# Mutations in a minibinder against a MarR family regulator

The target is a DNA-binding MarR family transcriptional regulator from Micrococcales.

Target sequence: MNEQTTSPDTSRSSPPVTQAVPRERKADLATNMRMSVLRLSRKLRNEATGEISESQYSVLSALFHLGPMTAGTLAERDHVSRPSMTRTVGSLEERDLVTRRVDEADKRHVVVQITEAGAATVKDIKRRRTAWLDKRLARLTPAERQTLTEAAEIMRKVIEQ

Starting binder sequence: SRREEILASARRILNEAKANEEWHAKYGDDDGLFNDLIRENYERHKRNLERLLREAEEEVEKGDPGAEADVAEIRDAIAQVEEILAKLAEEEAQ

All structures and effects described here are computational predictions, assessed at the interface rather than measured.

## R12M+L37Q

In the starting design, binder R12 rests against target H109, and binder L37 against target H65. Predicted affinity following R12M+L37Q is maintained. M12 keeps the H109 contact, while Q37 trades its packing for a hydrogen bond to target R77. The starting design remains the template, the best design so far and the basis of the next variant.

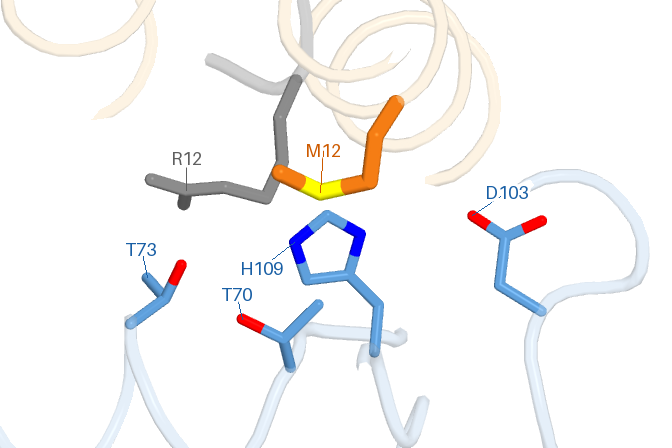
R12M near target T70 and H109, with the old side chain gray, the new one orange and target residues blue. Only one of the repeated predictions is pictured each time, with dashes for its possible hydrogen bonds; the text follows the consensus of the predictions, so the two can differ.

## W23Y

W23, in the binder's first helix, hydrogen-bonds to the backbone of target F64 and contacts L66, G67, P68 and I114. The W23Y variant is expected to bind more strongly than the template, and replaces it. Tyrosine preserves the hydrogen bond and exchanges I114 for packing against F64, while binder N20 gains a bond to the P68 backbone. The smaller ring may fit this helix end more closely.

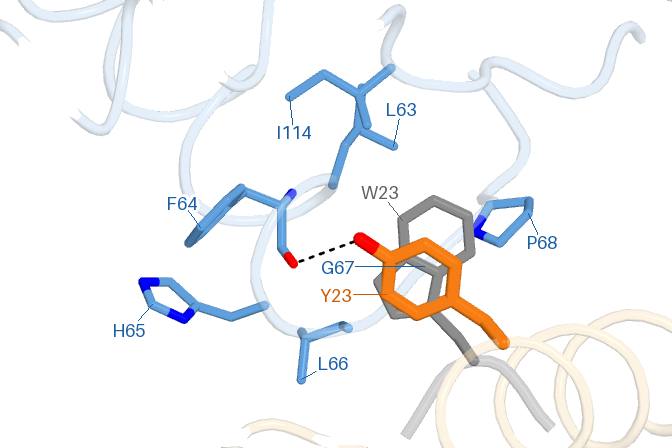
W23Y beside target F64, L66, P68 and I114.

## N20Y+Y23S

Binder N20 bonds to the target backbone at L66 and P68, next to the surface Y23 covers. N20Y+Y23S merits attention because it severely impairs predicted binding. No reliable pose emerges; crowding at position 20, loss of the ring at 23, or both could be responsible.

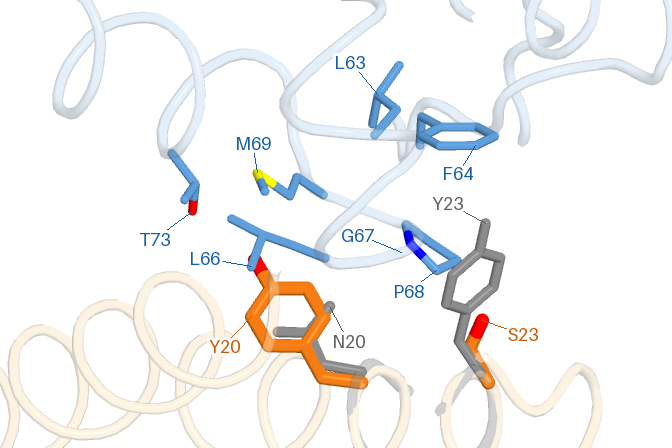
N20Y+Y23S overlaid on the template's pose, near target F64, L66 and P68.

## I38Y

I38, in the binder's second helix, only grazes target H65 and L66. In essence, I38Y leaves predicted binding as it was. The tyrosine packs against L66, and binder Y23 and R44 gain contacts with target H65 and E76, respectively. These additions apparently contribute little, and the mutation is not kept.

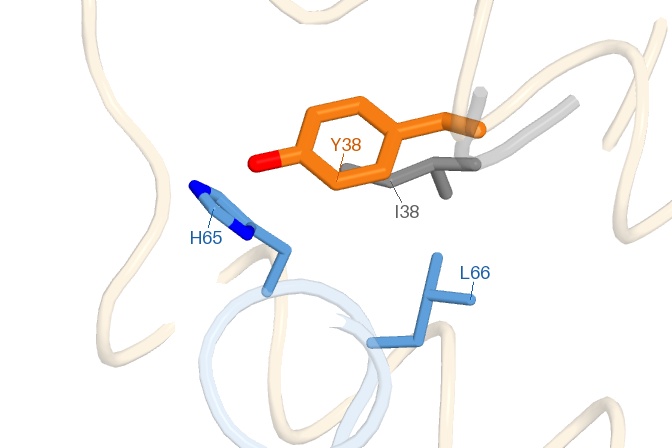
I38Y beside target H65 and L66.

## Y23F+L37S

Binder Y23 bonds to the backbone of target F64, while binder L37 lies against target H65 and L66. The prediction places Y23F+L37S far below the template, with no dependable pose. The variant removes both a hydroxyl and a hydrophobic side chain, and this comparison cannot separate their effects.

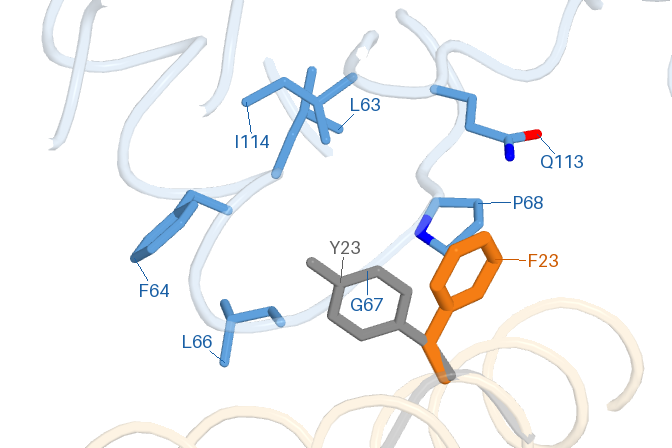
Y23F overlaid on the template's pose, near target F64, L66 and P68.

## R11Y+I38Y

Binder R11 brushes target A105, as I38 does target H65 and L66. Relative to the template, predicted affinity decreases following R11Y+I38Y. Y38 contacts H65 and L66, but Y11 finds no stable partner, and binder N20 loses its bond to target P68. Since I38Y alone is neutral, R11Y is the likelier cause.

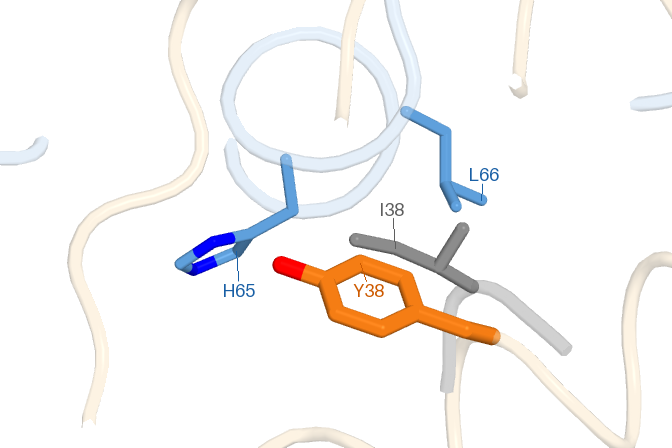
I38Y with target H65 and L66.

## N20R

Binder N20 directs its short amide at the backbone of target L66 and P68. The N20R variant is expected to bind far more weakly than the template. It cannot be placed with confidence, which suggests that a long, charged side chain suits this loop poorly.

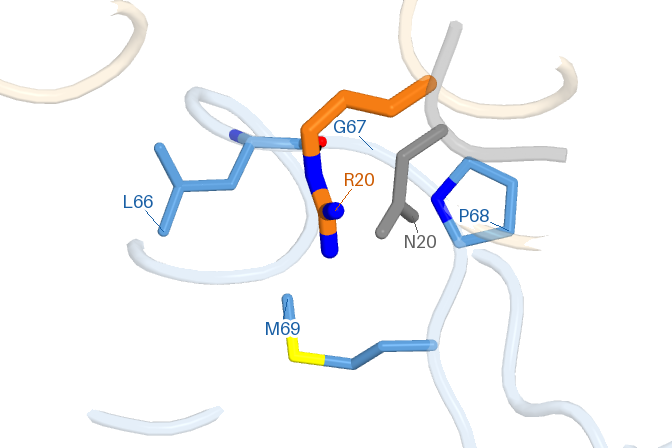
N20R near target L66, G67, P68 and M69.

## Y27N+F34N

Binder Y27 has no persistent target contact, while F34, in the binder's loop, leans on target H65. Y27N+F34N is of interest because it improves predicted binding, and it becomes the template. N34 still touches H65 and N27 remains unengaged, so the contacts do not explain the gain.

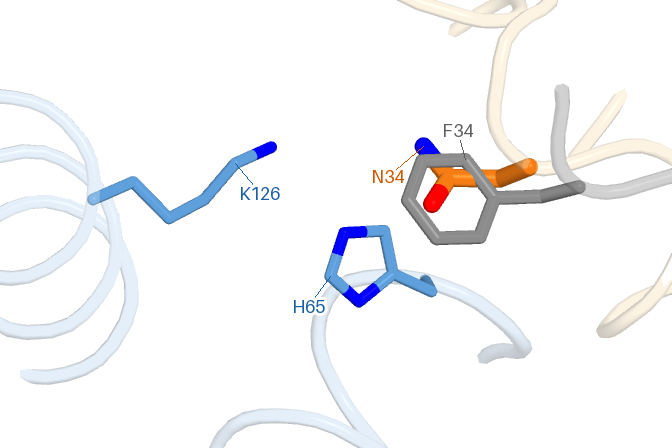
F34N near target H65 and K126.

## D29E+D31I

Neither D29 nor D31, both in the binder's loop, consistently touches the target. The net effect of D29E+D31I is to leave modelled binding unchanged. I31 reaches target F64 and H65, binder H24 meets target L66, and binder D36 forms a salt bridge with target R156. Binder N34 loses its H65 contact, possibly offsetting these gains. The template stands.

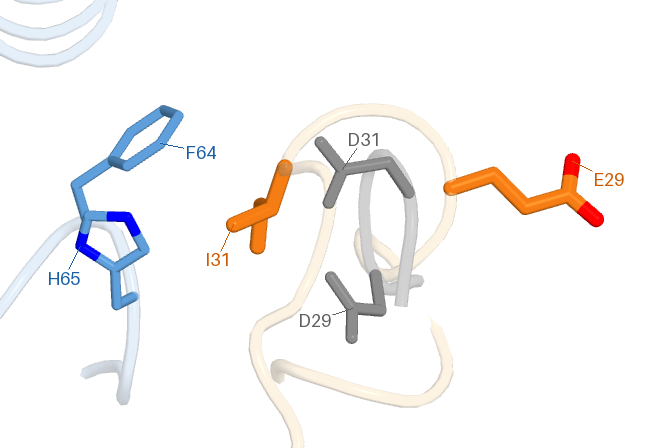
D29E+D31I near target F64 and H65, with the template overlaid on the new pose.

## D31I

Here binder D31, which lacks a steady partner, is mutated alone. Computation places D31I level with the template, which is retained. The isoleucine contacts target F64 and the salt bridge to target R156 reappears, again without evident benefit.

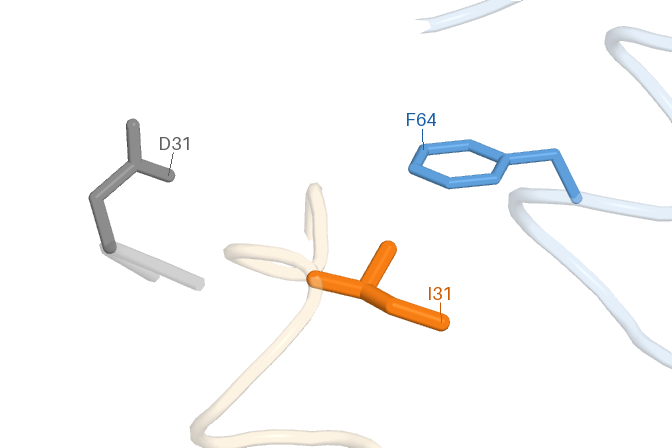
D31I near target F64, with the template overlaid on the new pose.

## E16D+N41T

Binder E16 packs against target M69 and T73 and hydrogen-bonds to T73 and the T70 backbone; binder N41 contacts target L66. Predicted affinity following E16D+N41T falls sharply. D16 bonds to target H109 instead, and T41 scarcely reaches L66. Either replacement may be too short, and a new salt bridge from binder D31 to target K126 does not compensate.

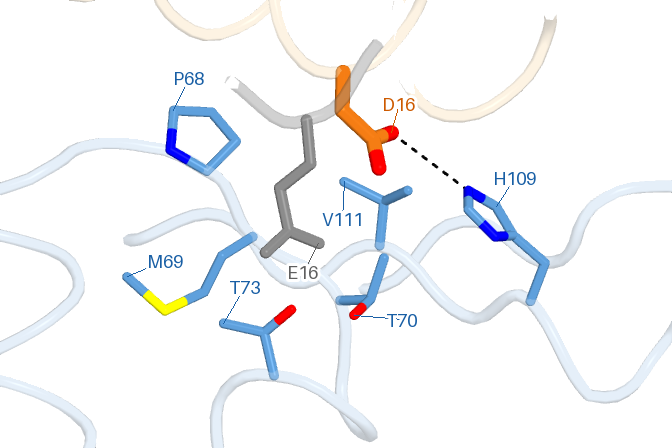
E16D near target M69, T70, T73 and H109.

## N20Q+H24L

Binder N20 bonds to the backbone of target L66 and P68, whereas binder H24 makes no lasting contact. The N20Q+H24L variant is expected to bind more strongly than the template, and both mutations are carried forward. Q20 keeps the P68 bond and packs along L66, G67 and P68, while L24 skims target H65 and L66. Glutamine's extra methylene plausibly improves the fit, although neither mutation is tested alone.

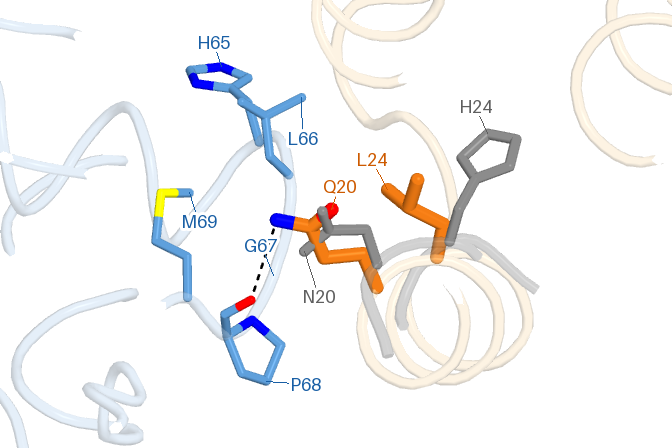
N20Q+H24L beside target H65, L66, G67 and P68.

## N41M

N41, in the binder's second helix, sits against target L66. N41M is instructive because it greatly impairs predicted binding. Methionine still touches L66, but binder Q20 loses its packing with target L66 and P68, and binder L37 with target H65. The longer side chain may wedge these surfaces apart.

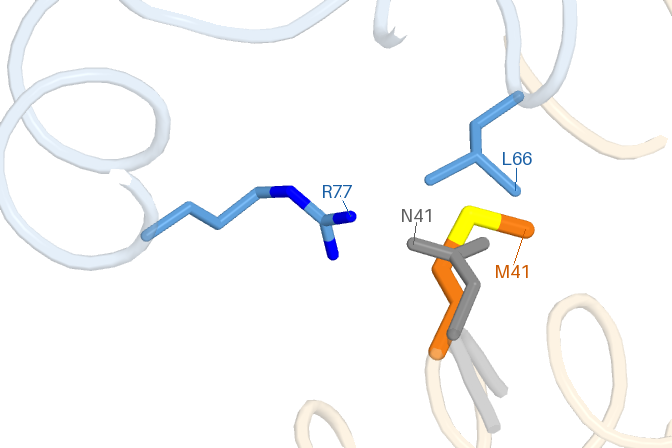
N41M near target L66 and R77.

## Q20R+N34E

Binder Q20 lies along target L66 to P68, and binder N34 touches target H65. What Q20R+N34E does is reduce predicted binding substantially. E34 retains H65, whereas R20 packs and bonds only with L66. Losing G67 and P68 probably matters, given the earlier result for N20R.

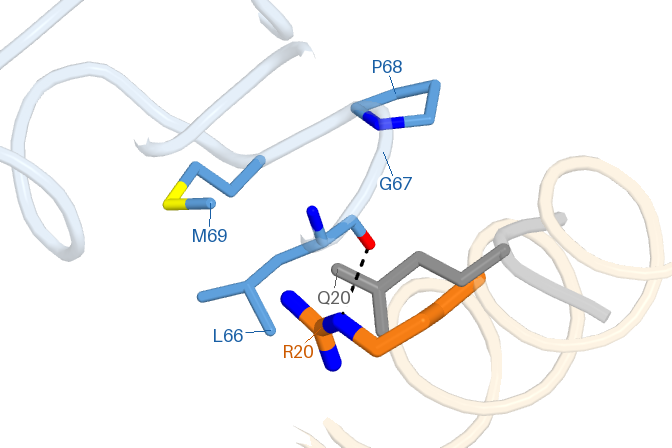
Q20R beside target L66, G67 and P68.

## Y23F+N34Y

Binder Y23 bonds to the backbone of target F64, and binder N34 rests on target H65. The prediction puts Y23F+N34Y level with the template, which stays in place. F23 loses the bond but keeps the ring's packing and adds target I114; Y34 keeps H65 and bonds to target K126. Unless Y34 compensates, the hydroxyl at 23 seems dispensable, casting suspicion on L37S in Y23F+L37S.

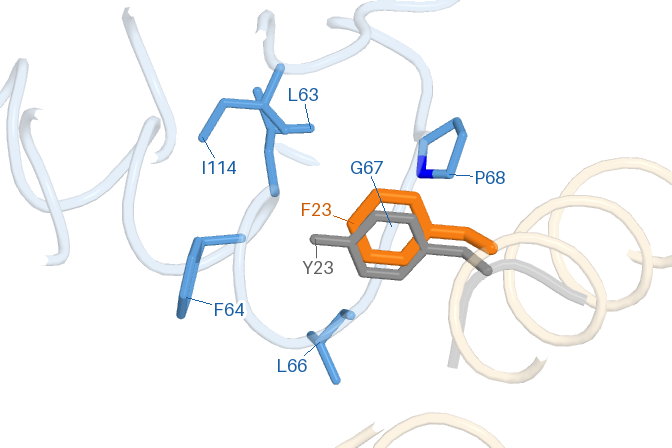
Y23F beside target F64, L66, P68 and I114.

## Q20R+D30E

Binder Q20 bonds to the backbone of target P68, while binder D30 lightly touches target F64. Against the template, computed affinity drops steeply following Q20R+D30E. No trustworthy pose results, consistent with arginine being a poor fit, though D30E may contribute.

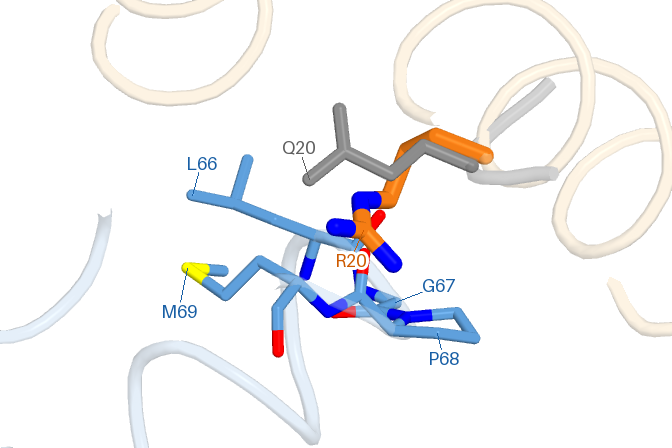
Q20R overlaid on the template's pose, near target L66 to M69.

## R12Q+Q20I

Binder R12 bonds to target T70 and contacts H109, while binder Q20 holds the target's P68 backbone. The R12Q+Q20I variant is expected to bind much more weakly than the template. Its pose is uncertain. Isoleucine's branched side chain cannot hydrogen-bond, a plausible cause that cannot be separated from R12Q.

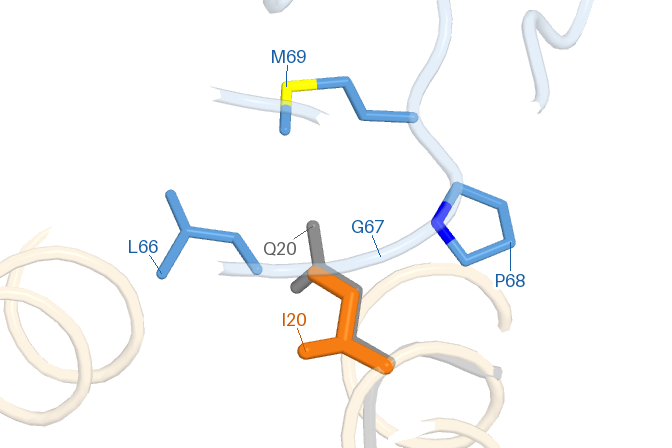
Q20I overlaid on the template's pose, near target L66 to M69.

## Q20R+D36E

Binder Q20 covers target L66 to P68, and binder D36 lies near the similarly charged target E160. Q20R+D36E deserves note because it strongly impairs predicted binding. R20 again engages only L66, and E36 now presses against E160, possibly adding repulsion.

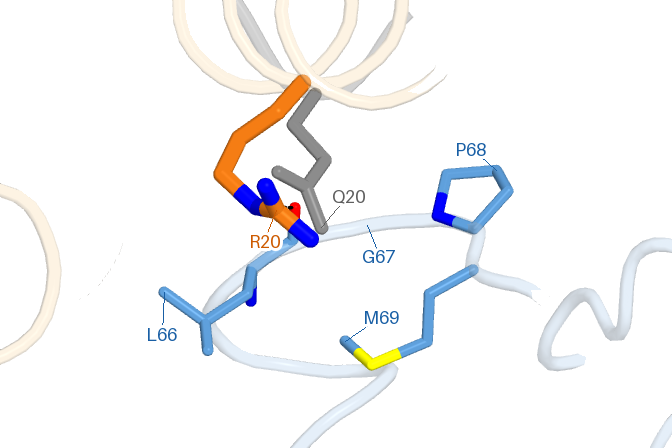
Q20R with target L66, G67, P68 and M69.

## N20Q+W23Y+H24L+Y27N+F34N

The best design carries these five mutations and is predicted to bind far better than the starting design, with a confidently modelled interface.

Final binder sequence: SRREEILASARRILNEAKAQEEYLAKNGDDDGLNNDLIRENYERHKRNLERLLREAEEEVEKGDPGAEADVAEIRDAIAQVEEILAKLAEEEAQ

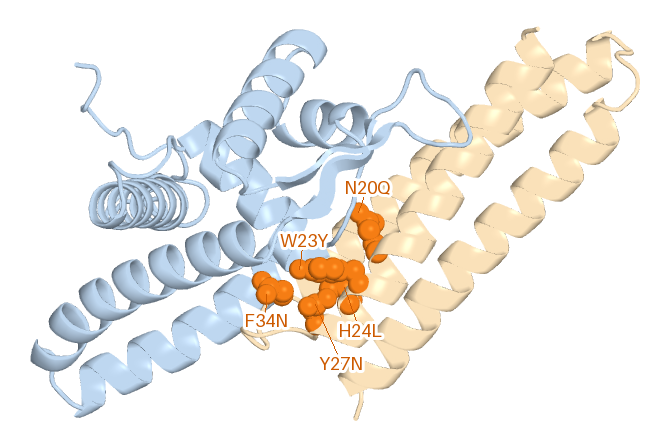
The final complex, with the target pale blue, the binder pale orange and the mutated side chains as orange spheres.

The predictions favor a binder whose first helix follows the target from F64 to T73. This calls for glutamate at binder position 16 to reach target T70 and T73, a neutral amide at 20 to bond to the target's loop backbone, and an aromatic ring at 23, with tyrosine preferred to tryptophan. On the binder's second helix, leucine at 37 and a compact asparagine at 41 cover target H65 and L66, although glutamine at 37 is tolerated alongside methionine at 12. Binder positions 31, 34 and 38 accept varied side chains, and extra contacts there bring no clear predicted gain.

The predictions most clearly disfavor arginine at binder position 20 and methionine at 41. Paired mutations also argue, less directly, against shortening E16, placing tyrosine at 11, tyrosine or isoleucine at 20, or serine at 23 or 37.